# Shaping a nanobody against a phage head-tail adapter protein

The target is a phage head-tail adapter protein, which helps join the capsid to the tail. The binding site spans several of its beta strands and nearby loops, mixing hydrophobic and polar side chains with exposed backbone.

Target sequence: MIAGRMKYKLALLMPSTIENDFGEAKTTYEQTRIVNAERVKNNGRRSEEVGEHFPDYNAEFNIRDAHPVDENWRVQQLGGHLYTVTNIIPNIDKGMKTLICERVNE

Starting nanobody (VHH): EVQLVESGGGVVQPGGSLRLSCAASGFTFSTSIMYWYRQAAGIERELIATILSNGLTWYVDSVKGRFTISRDNSENTMYLQMNSLRAEDTGLYYCARNDGGPGGNLYWGQGTLVTVSS

The predicted pose of the binder on its target:
């Protein structure tokens, strides 16, 4: 994780739920900050290389642990895909955390 | 029909300045994340600046301190002020936005040419 580790940029999108005049809940997303990220890669080692998978539907991003983000936030890769954060795995020893993300299909 | 139209390119001497404009239509500009890219001959397009709807910005290191991205939401226009231009800044400059779809595609303008030469 040393060379080229933080070459991706993500806009962190905070959810806010607003009820409209008809009582329907609507989630909006506030653009809060841009953070550096490393996308987790398989370095040519895969346990299921012959299996079907969709590499663009899921992404894992390592970011500094100090950045505020939580489950159900969205992240916009600058110039790329939009994702929902489904889980966060801390790495306290390195001051990092991993965002487990699924691509938004709208 | 999203449209992005760049303007303001031209020929300038090293150390000079230019201001690029990107006129946008066909989408809600005020809530969109907007990008500037550039492309020199024989090189892939490079993301050089980004501006969020709240005005927060990001710049690639090679332009930081020299270029300033800004937006005017009332005019649906994004700008790139380029100061202290260098020969390596020569290229075709594009504004862009994400298409909002699942593929993560970008809508691009046609570009405006910036030439920095003595």
């Amino acid at each position: 994780m040393i060379a080229g580790r933080m070459k991706y940029k993500l806009a962190l999108l905070m959810p806010s739920t607003i009820e409209n005049d008809f009582g329907e809940a609507k989630t909006t997303y506030e653009q809060t900050r841009i953070v550096n990220a490393e996308r987790v890669k398989n370095n040519g080692r895969r346990s299921e290389e012959v299996g079907e998978h969709f590499p663009d539907y899921n992404a894992e991003f390592n970011i500094r642990d100090a950045h505020p983000v939580d489950e159900n936030w969205r992240v916009q890769q600058l110039g790329g895909h939009l994702y929902t954060v489904t889980n966060i795995i801390p790495n306290i020893d390195k001051g990092m955390k991993t965002l487990i993300c699924e691509r938004v299909n709208e | 029909e999203v449209q992005l139209v760049e303007s303001g390119g031209g020929v300038v001497q090293p150390g000079g300045s230019l201001r690029l404009s990107c006129a946008a239509s066909g989408f809600t500009f005020s809530t969109s994340i907007m990008y500037w890219y550039r492309q020199a001959a024989g090189i892939e397009r490079e993301l050089i600046a980004t501006i969020l709807s709240n005005g927060l910005t990001w710049y690639v290191d090679s332009v930081k301190g020299r270029f300033t991205i800004s937006r005017d939401n009332s005019e649906n226009t994004m700008y790139l002020q380029m100061n202290s231009l260098r020969a390596e800044d020569t290229g075709l400059y594009y504004c862009a936005r994400n298409d909002g779809g699942p593929g993560g595609n970008l809508y691009w303008g046609q570009g405006t040419l910036v030439t920095v030469s003595s």

All structures here are computed, and each outcome is a prediction drawn from the modelled interface, not a measurement. Numbering runs sequentially along each chain rather than by an antibody scheme. Each trial mutates the best design so far, called the reference, and only a predicted improvement is carried forward.

## Trial 1: I33H

Ile33, in the binder's CDR1, rests against target Gln31 and Gln76. Histidine here is predicted to diminish binding sharply. The variant finds no reliable placement, so its contacts are unknown. A flat, polar ring may fit poorly where a branched hydrocarbon meets the glutamines.

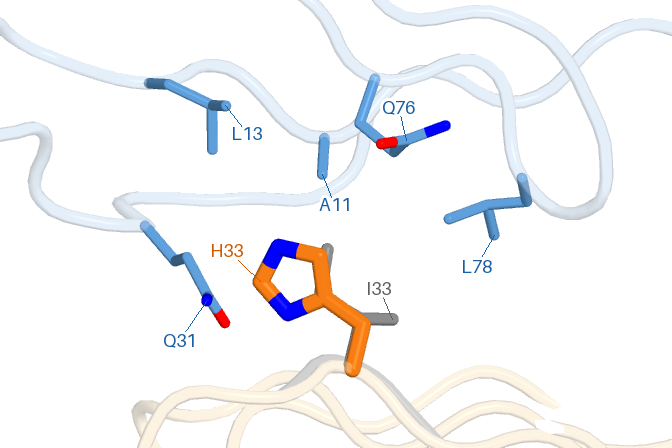
I33H is overlaid on the reference pose, with the old side chain gray, the new one orange, and target residues including Gln31 and Gln76 blue. Each close-up shows one of several predicted models, with close polar atoms joined by dashes; only those that persist from model to model count as bonds in the text.

## Trial 2: Y35M + N98D

CDR1's Tyr35 lies against target Leu78 and Gly79 and hydrogen-bonds to the Gly79 backbone, while CDR3's Asn98 bonds to the backbone of target Gly80. Together, the mutations are predicted to diminish binding greatly, and no dependable pose emerges. Both remove a hydrogen-bond donor facing the same loop, a plausible cause, though their effects cannot be separated.

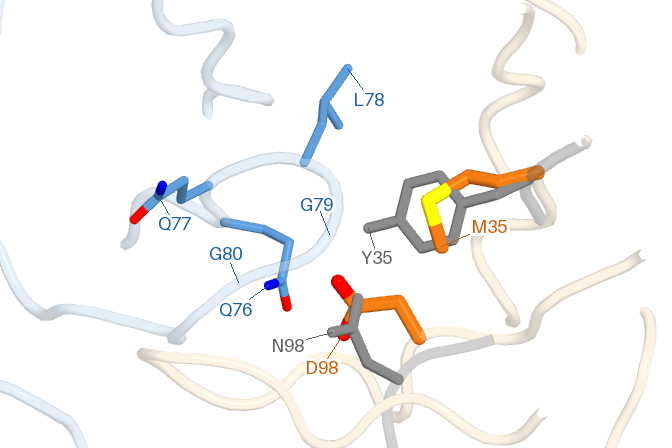
Y35M + N98D is overlaid on the reference pose beside target Gln76 through Gly80.

## Trial 3: L106N

Leu106 of CDR3 sits against target Gly79. Exchanging it for the similarly sized but polar asparagine is predicted to diminish binding severely. Asn106 only grazes that glycine. Lost hydrophobic packing may contribute, although so small a contact hardly explains so large an effect.

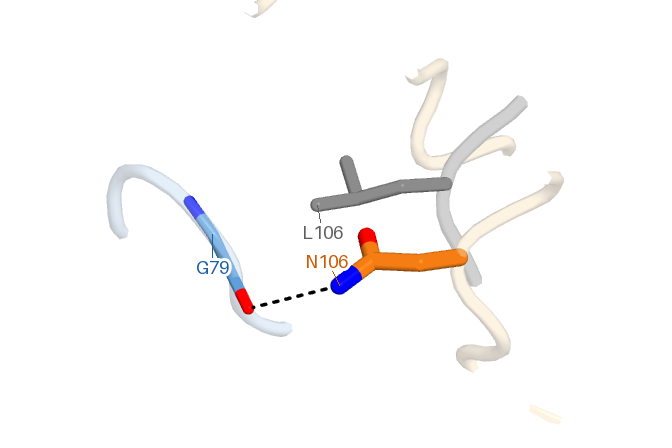
L106N is shown beside target Gly79.

## Trial 4: P102G + G103N

Within CDR3, Pro102 leans on target Asn105, and the Gly103 backbone hydrogen-bonds to target His81. This pair is predicted to boost binding and enters the reference.

Binder Asn103 keeps the backbone bond, while Gly102 brushes target His81, Leu82, Arg103 and Val104. No substantial new contact accounts for the gain. Removing a rigid proline and moving the flexible glycine may let the loop settle more comfortably.

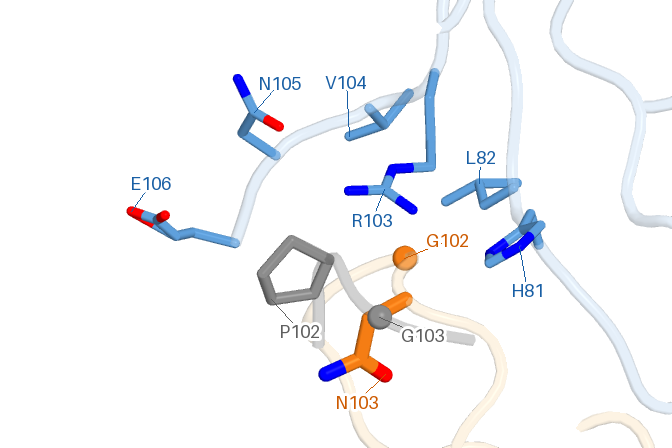
P102G + G103N appears with target His81, Leu82 and Arg103 through Glu106.

## Trial 5: Y35F + G101A

Binder Tyr35 contacts target Leu78 and bonds to the Gly79 backbone; CDR3's Gly101 pairs backbone to backbone with target Glu106. The mutations are predicted to diminish binding.

Phe35 meets target Gln76 and Leu78 but has no hydroxyl to offer, and the backbone of binder residues 100 to 102 now bonds to target Arg74. Binder Asn98 and Asn103 lose their bonds to target Gly80 and His81, and binder Leu52 leaves target Arg33. These losses apparently outweigh the gains.

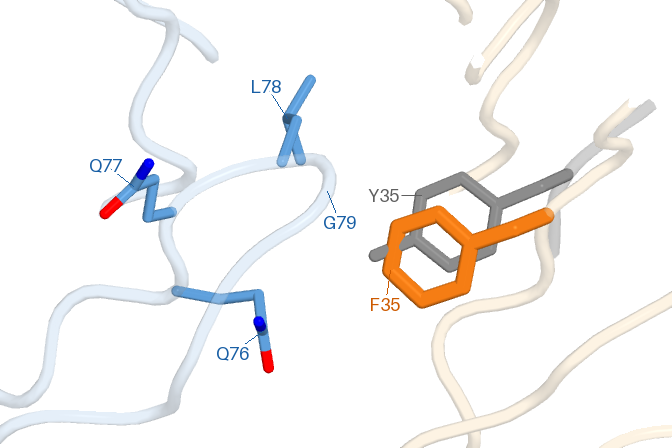
Y35F is shown against target Gln76 through Gly79.

## Trial 6: L56E

Leu56 in CDR2 lies along target Arg33. Glutamate is predicted to boost binding, so the reference now includes it.

Glu56 preserves that packing and adds a hydrogen bond to the backbone of target Ile34. Binder Asn54 also gains a bond to the target Thr32 backbone, although binder Asn98 loses its bond to target Gly80. Better anchoring along the strand probably explains the benefit, perhaps helped by a negative charge near the arginine.

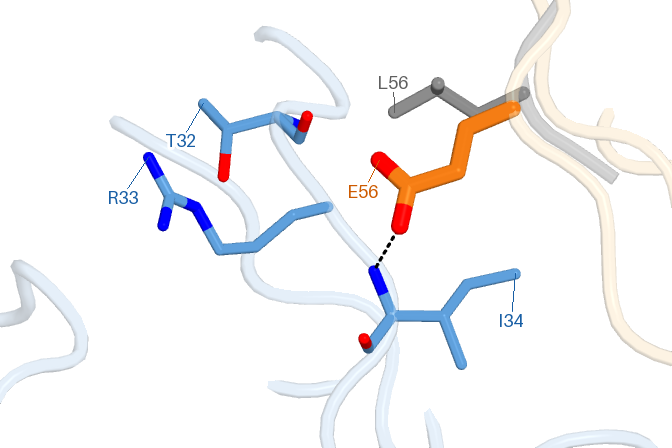
L56E appears alongside target Thr32, Arg33 and Ile34.

## Trial 7: Y35L + E56W

In this reference, binder Tyr35 rests on target Leu78, and binder Glu56 engages target Arg33 and the Ile34 backbone. Replacing both is predicted to diminish binding greatly. The nanobody shifts, leaving Leu35 without a lasting contact, while Trp56 touches target Arg33 but makes no hydrogen bond. Weakening two separate anchors may be what displaces it.

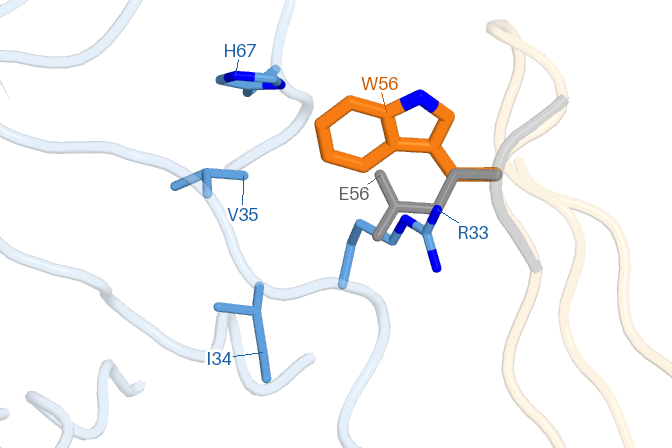
E56W is shown near target Arg33, Ile34, Val35 and His67, with the old binder overlaid on the new pose.

## Trial 8: S53L

CDR2's Ser53 hydrogen-bonds to target Gln31 through both its backbone and its side chain. With leucine, predicted binding diminishes steeply. The model cannot place this variant with confidence. Leucine lacks the hydroxyl and may be too bulky for such a close polar contact.

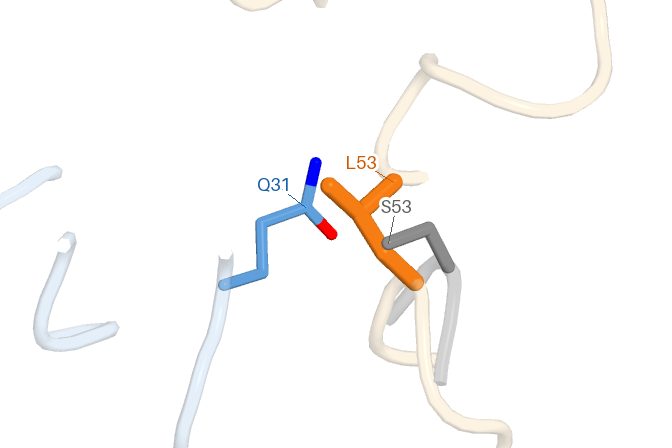
S53L is overlaid on the reference pose next to target Gln31.

## Trial 9: T31I + L52I

The backbone of CDR1's Thr31 bonds to target Gln31, and CDR2's Leu52 nestles among target Gln31, Arg33 and Ile34. Isoleucine at both positions is predicted to diminish binding. Those contacts survive, but binder Asn54 loses its bond to the target Gln31 backbone. Branching closer to the main chain at position 52 might nudge CDR2, although T31I could also be responsible.

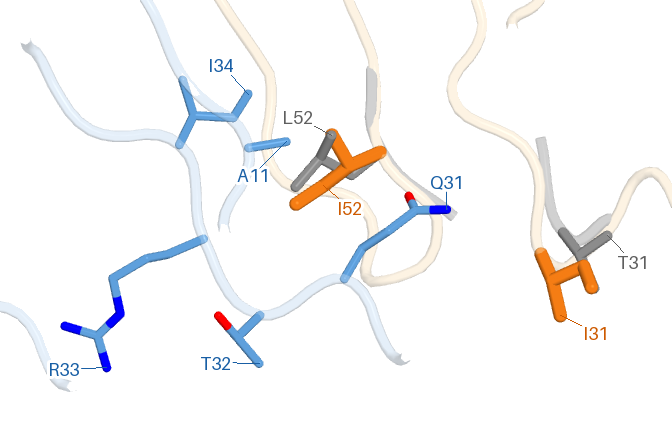
T31I + L52I appears with target Ala11 and Gln31 through Ile34.

## Trial 10: L106Q

Binder Leu106 has no persistent target contact in the current reference. Glutamine in its place is predicted to diminish binding. Gln106 merely skims target Gly79, so the contacts offer no explanation. Since asparagine also fares poorly here, leucine may help support the shape of CDR3.

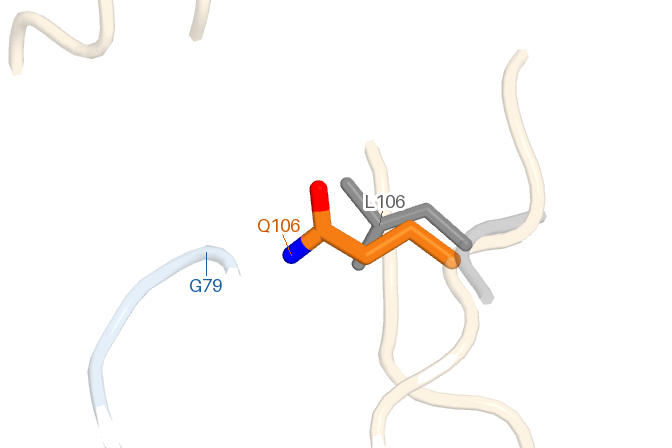
L106Q is shown near target Gly79.

## Trial 11: T50Y + T57W

In CDR2, Thr50 presses against target Leu78, while Thr57 lightly touches target Ile34. The two aromatic replacements are predicted to diminish binding drastically, and the pose becomes uncertain. Crowding is a reasonable guess, but neither ring can be blamed alone.

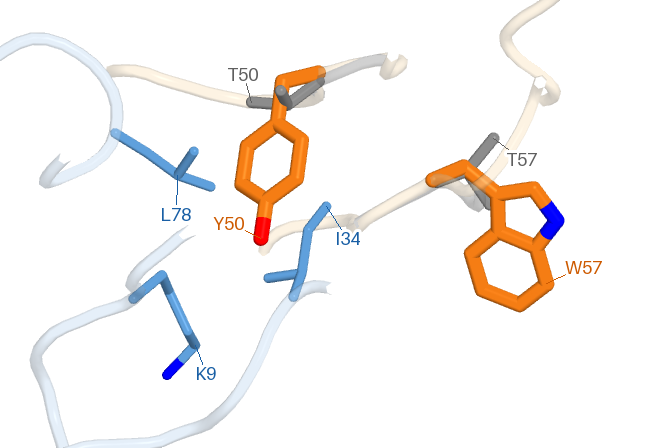
T50Y + T57W is overlaid on the reference pose with target Lys9, Ile34 and Leu78.

## Trial 12: E56D + N103S

Binder Glu56 lies against target Arg33 and bonds to the Ile34 backbone; binder Asn103 now just grazes target Val104. Predicted binding is essentially unchanged, and the reference stands.

The shorter Asp56 keeps the hydrogen bond without the packing, and Ser103 brushes target Leu82, Val104 and Glu106. This suggests that the acidic group at position 56 matters more than side-chain length.

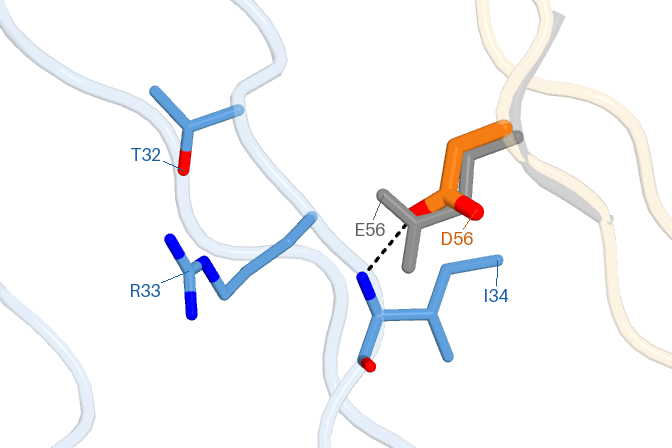
E56D appears beside target Thr32, Arg33 and Ile34.

## Trial 13: S53G + G101A

Binder Ser53 holds target Gln31 by backbone and hydroxyl, whereas binder Gly101 currently has no stable partner. This combination is predicted to diminish binding.

Gly53 retains only the backbone bond. In CDR3, the Gly100 and Ala101 backbones bond to target Arg74, Asn98 bonds to target Gln76, and Asn103 meets target Asn105. The missing hydroxyl may outweigh these additions, though G101A, also present in trial 5, could carry its own cost.

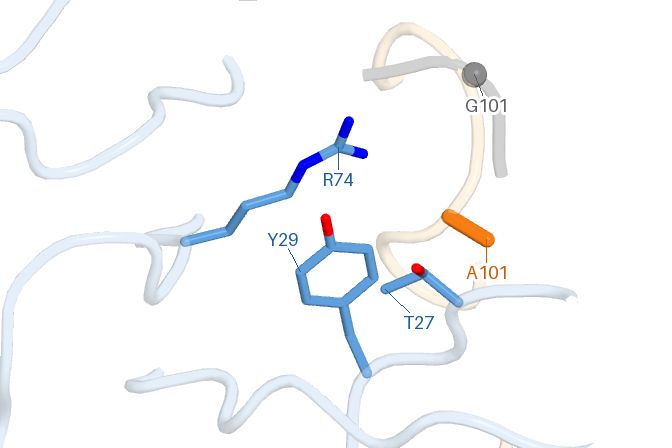
G101A is shown with target Thr27, Tyr29 and Arg74, the old binder overlaid on the new pose.

## Trial 14: S53E

Binder Ser53, hydrogen-bonded to target Gln31, now becomes glutamate. The mutation is predicted to diminish binding sharply, with no trustworthy pose to inspect. Polarity alone seems insufficient: taken with leucine and glycine, the result suggests a need for both small size and a hydrogen-bonding group.

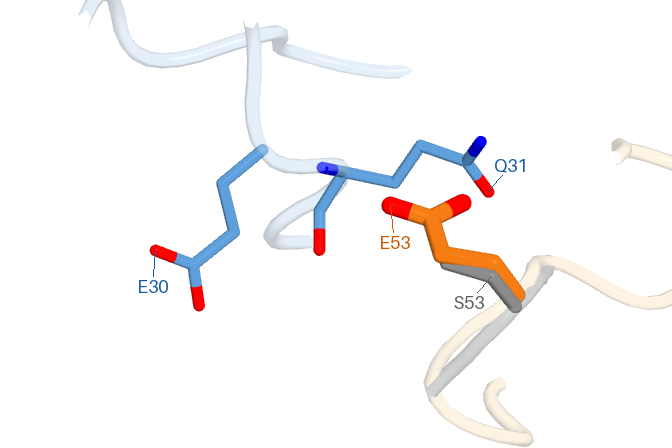
S53E is overlaid on the reference pose by target Glu30 and Gln31.

## Trial 15: N98H + G102Y

In CDR3, Asn98 makes only glancing contact with target Gln76, as Gly102 does with target Leu82 and Val104. The mutations are predicted to boost binding, and both join the reference.

His98 fits against target Gln76 and Gly79, hydrogen-bonding to Gln76 and the Gly80 backbone. Tyr102 lies on target Thr28 and Tyr29 and bonds to the Tyr29 backbone. Each ring combines packing surface with a polar group, so both plausibly contribute, though neither is tested alone.

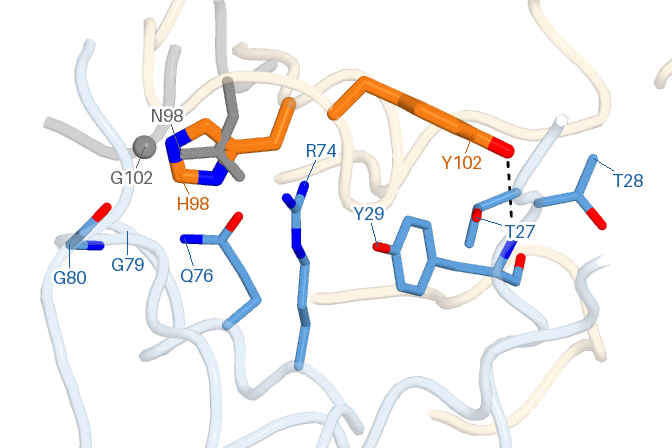
N98H + G102Y appears with target residues including Thr28, Tyr29, Gln76 and Gly80, the old binder overlaid on the new pose.

## Trial 16: S53Y + N54L

Binder Ser53 bonds to target Gln31, and its neighbour Asn54 bonds to the backbone of target Gln31 and Thr32. Mutating both is predicted to diminish binding severely. No convincing pose results, probably because the new side chains add bulk while disrupting closely spaced hydrogen bonds.

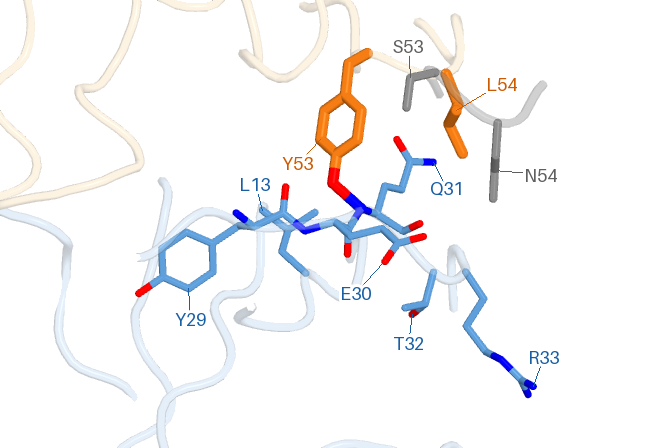
S53Y + N54L is shown with target Leu13 and Tyr29 through Arg33.

## The resulting design

The best design is the reference from trial 15, which differs from the start by L56E + N98H + P102Y + G103N. Its interface is modelled with confidence, and these mutations together are predicted to boost binding greatly.

Final sequence: EVQLVESGGGVVQPGGSLRLSCAASGFTFSTSIMYWYRQAAGIERELIATILSNGETWYVDSVKGRFTISRDNSENTMYLQMNSLRAEDTGLYYCARHDGGYNGNLYWGQGTLVTVSS

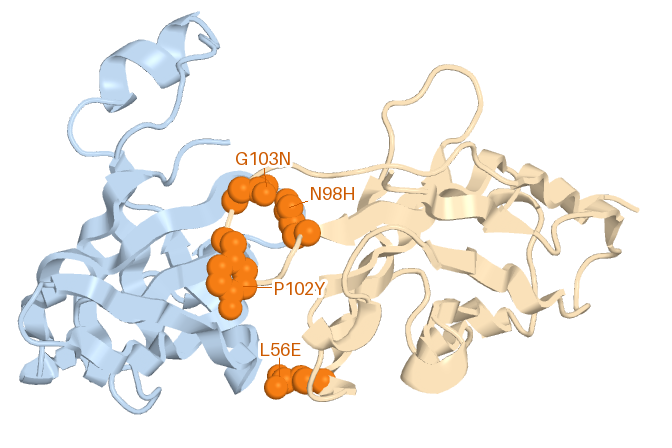
The whole complex shows the target in pale blue and the binder in pale orange, with side chains that differ from the start as orange spheres.

## What this target wants

The predictions favor hydrogen bonds to exposed target backbone, surrounded by snug packing. Along target Gln31 to Ile34, they prefer a binder with small, polar Ser53 and Asn54 and an acidic residue at 56, supported by hydrophobic Ile33, Leu52 and Trp58.

Around target Gln76 to Gly80, the favored binder sets Leu47 and compact Thr50 against target Leu78, with Tyr35 and His98 supplying rings that both pack and hydrogen-bond. Binder Tyr102 does the same at target Tyr29.

The predictions argue against bulk at binder position 53, histidine at 33, and polar amides in place of Leu106. More tentatively, because the evidence comes from paired mutations, they discourage replacing Tyr35 or Gly101, putting isoleucines at 31 and 52, or adding large aromatics at 50 and 57.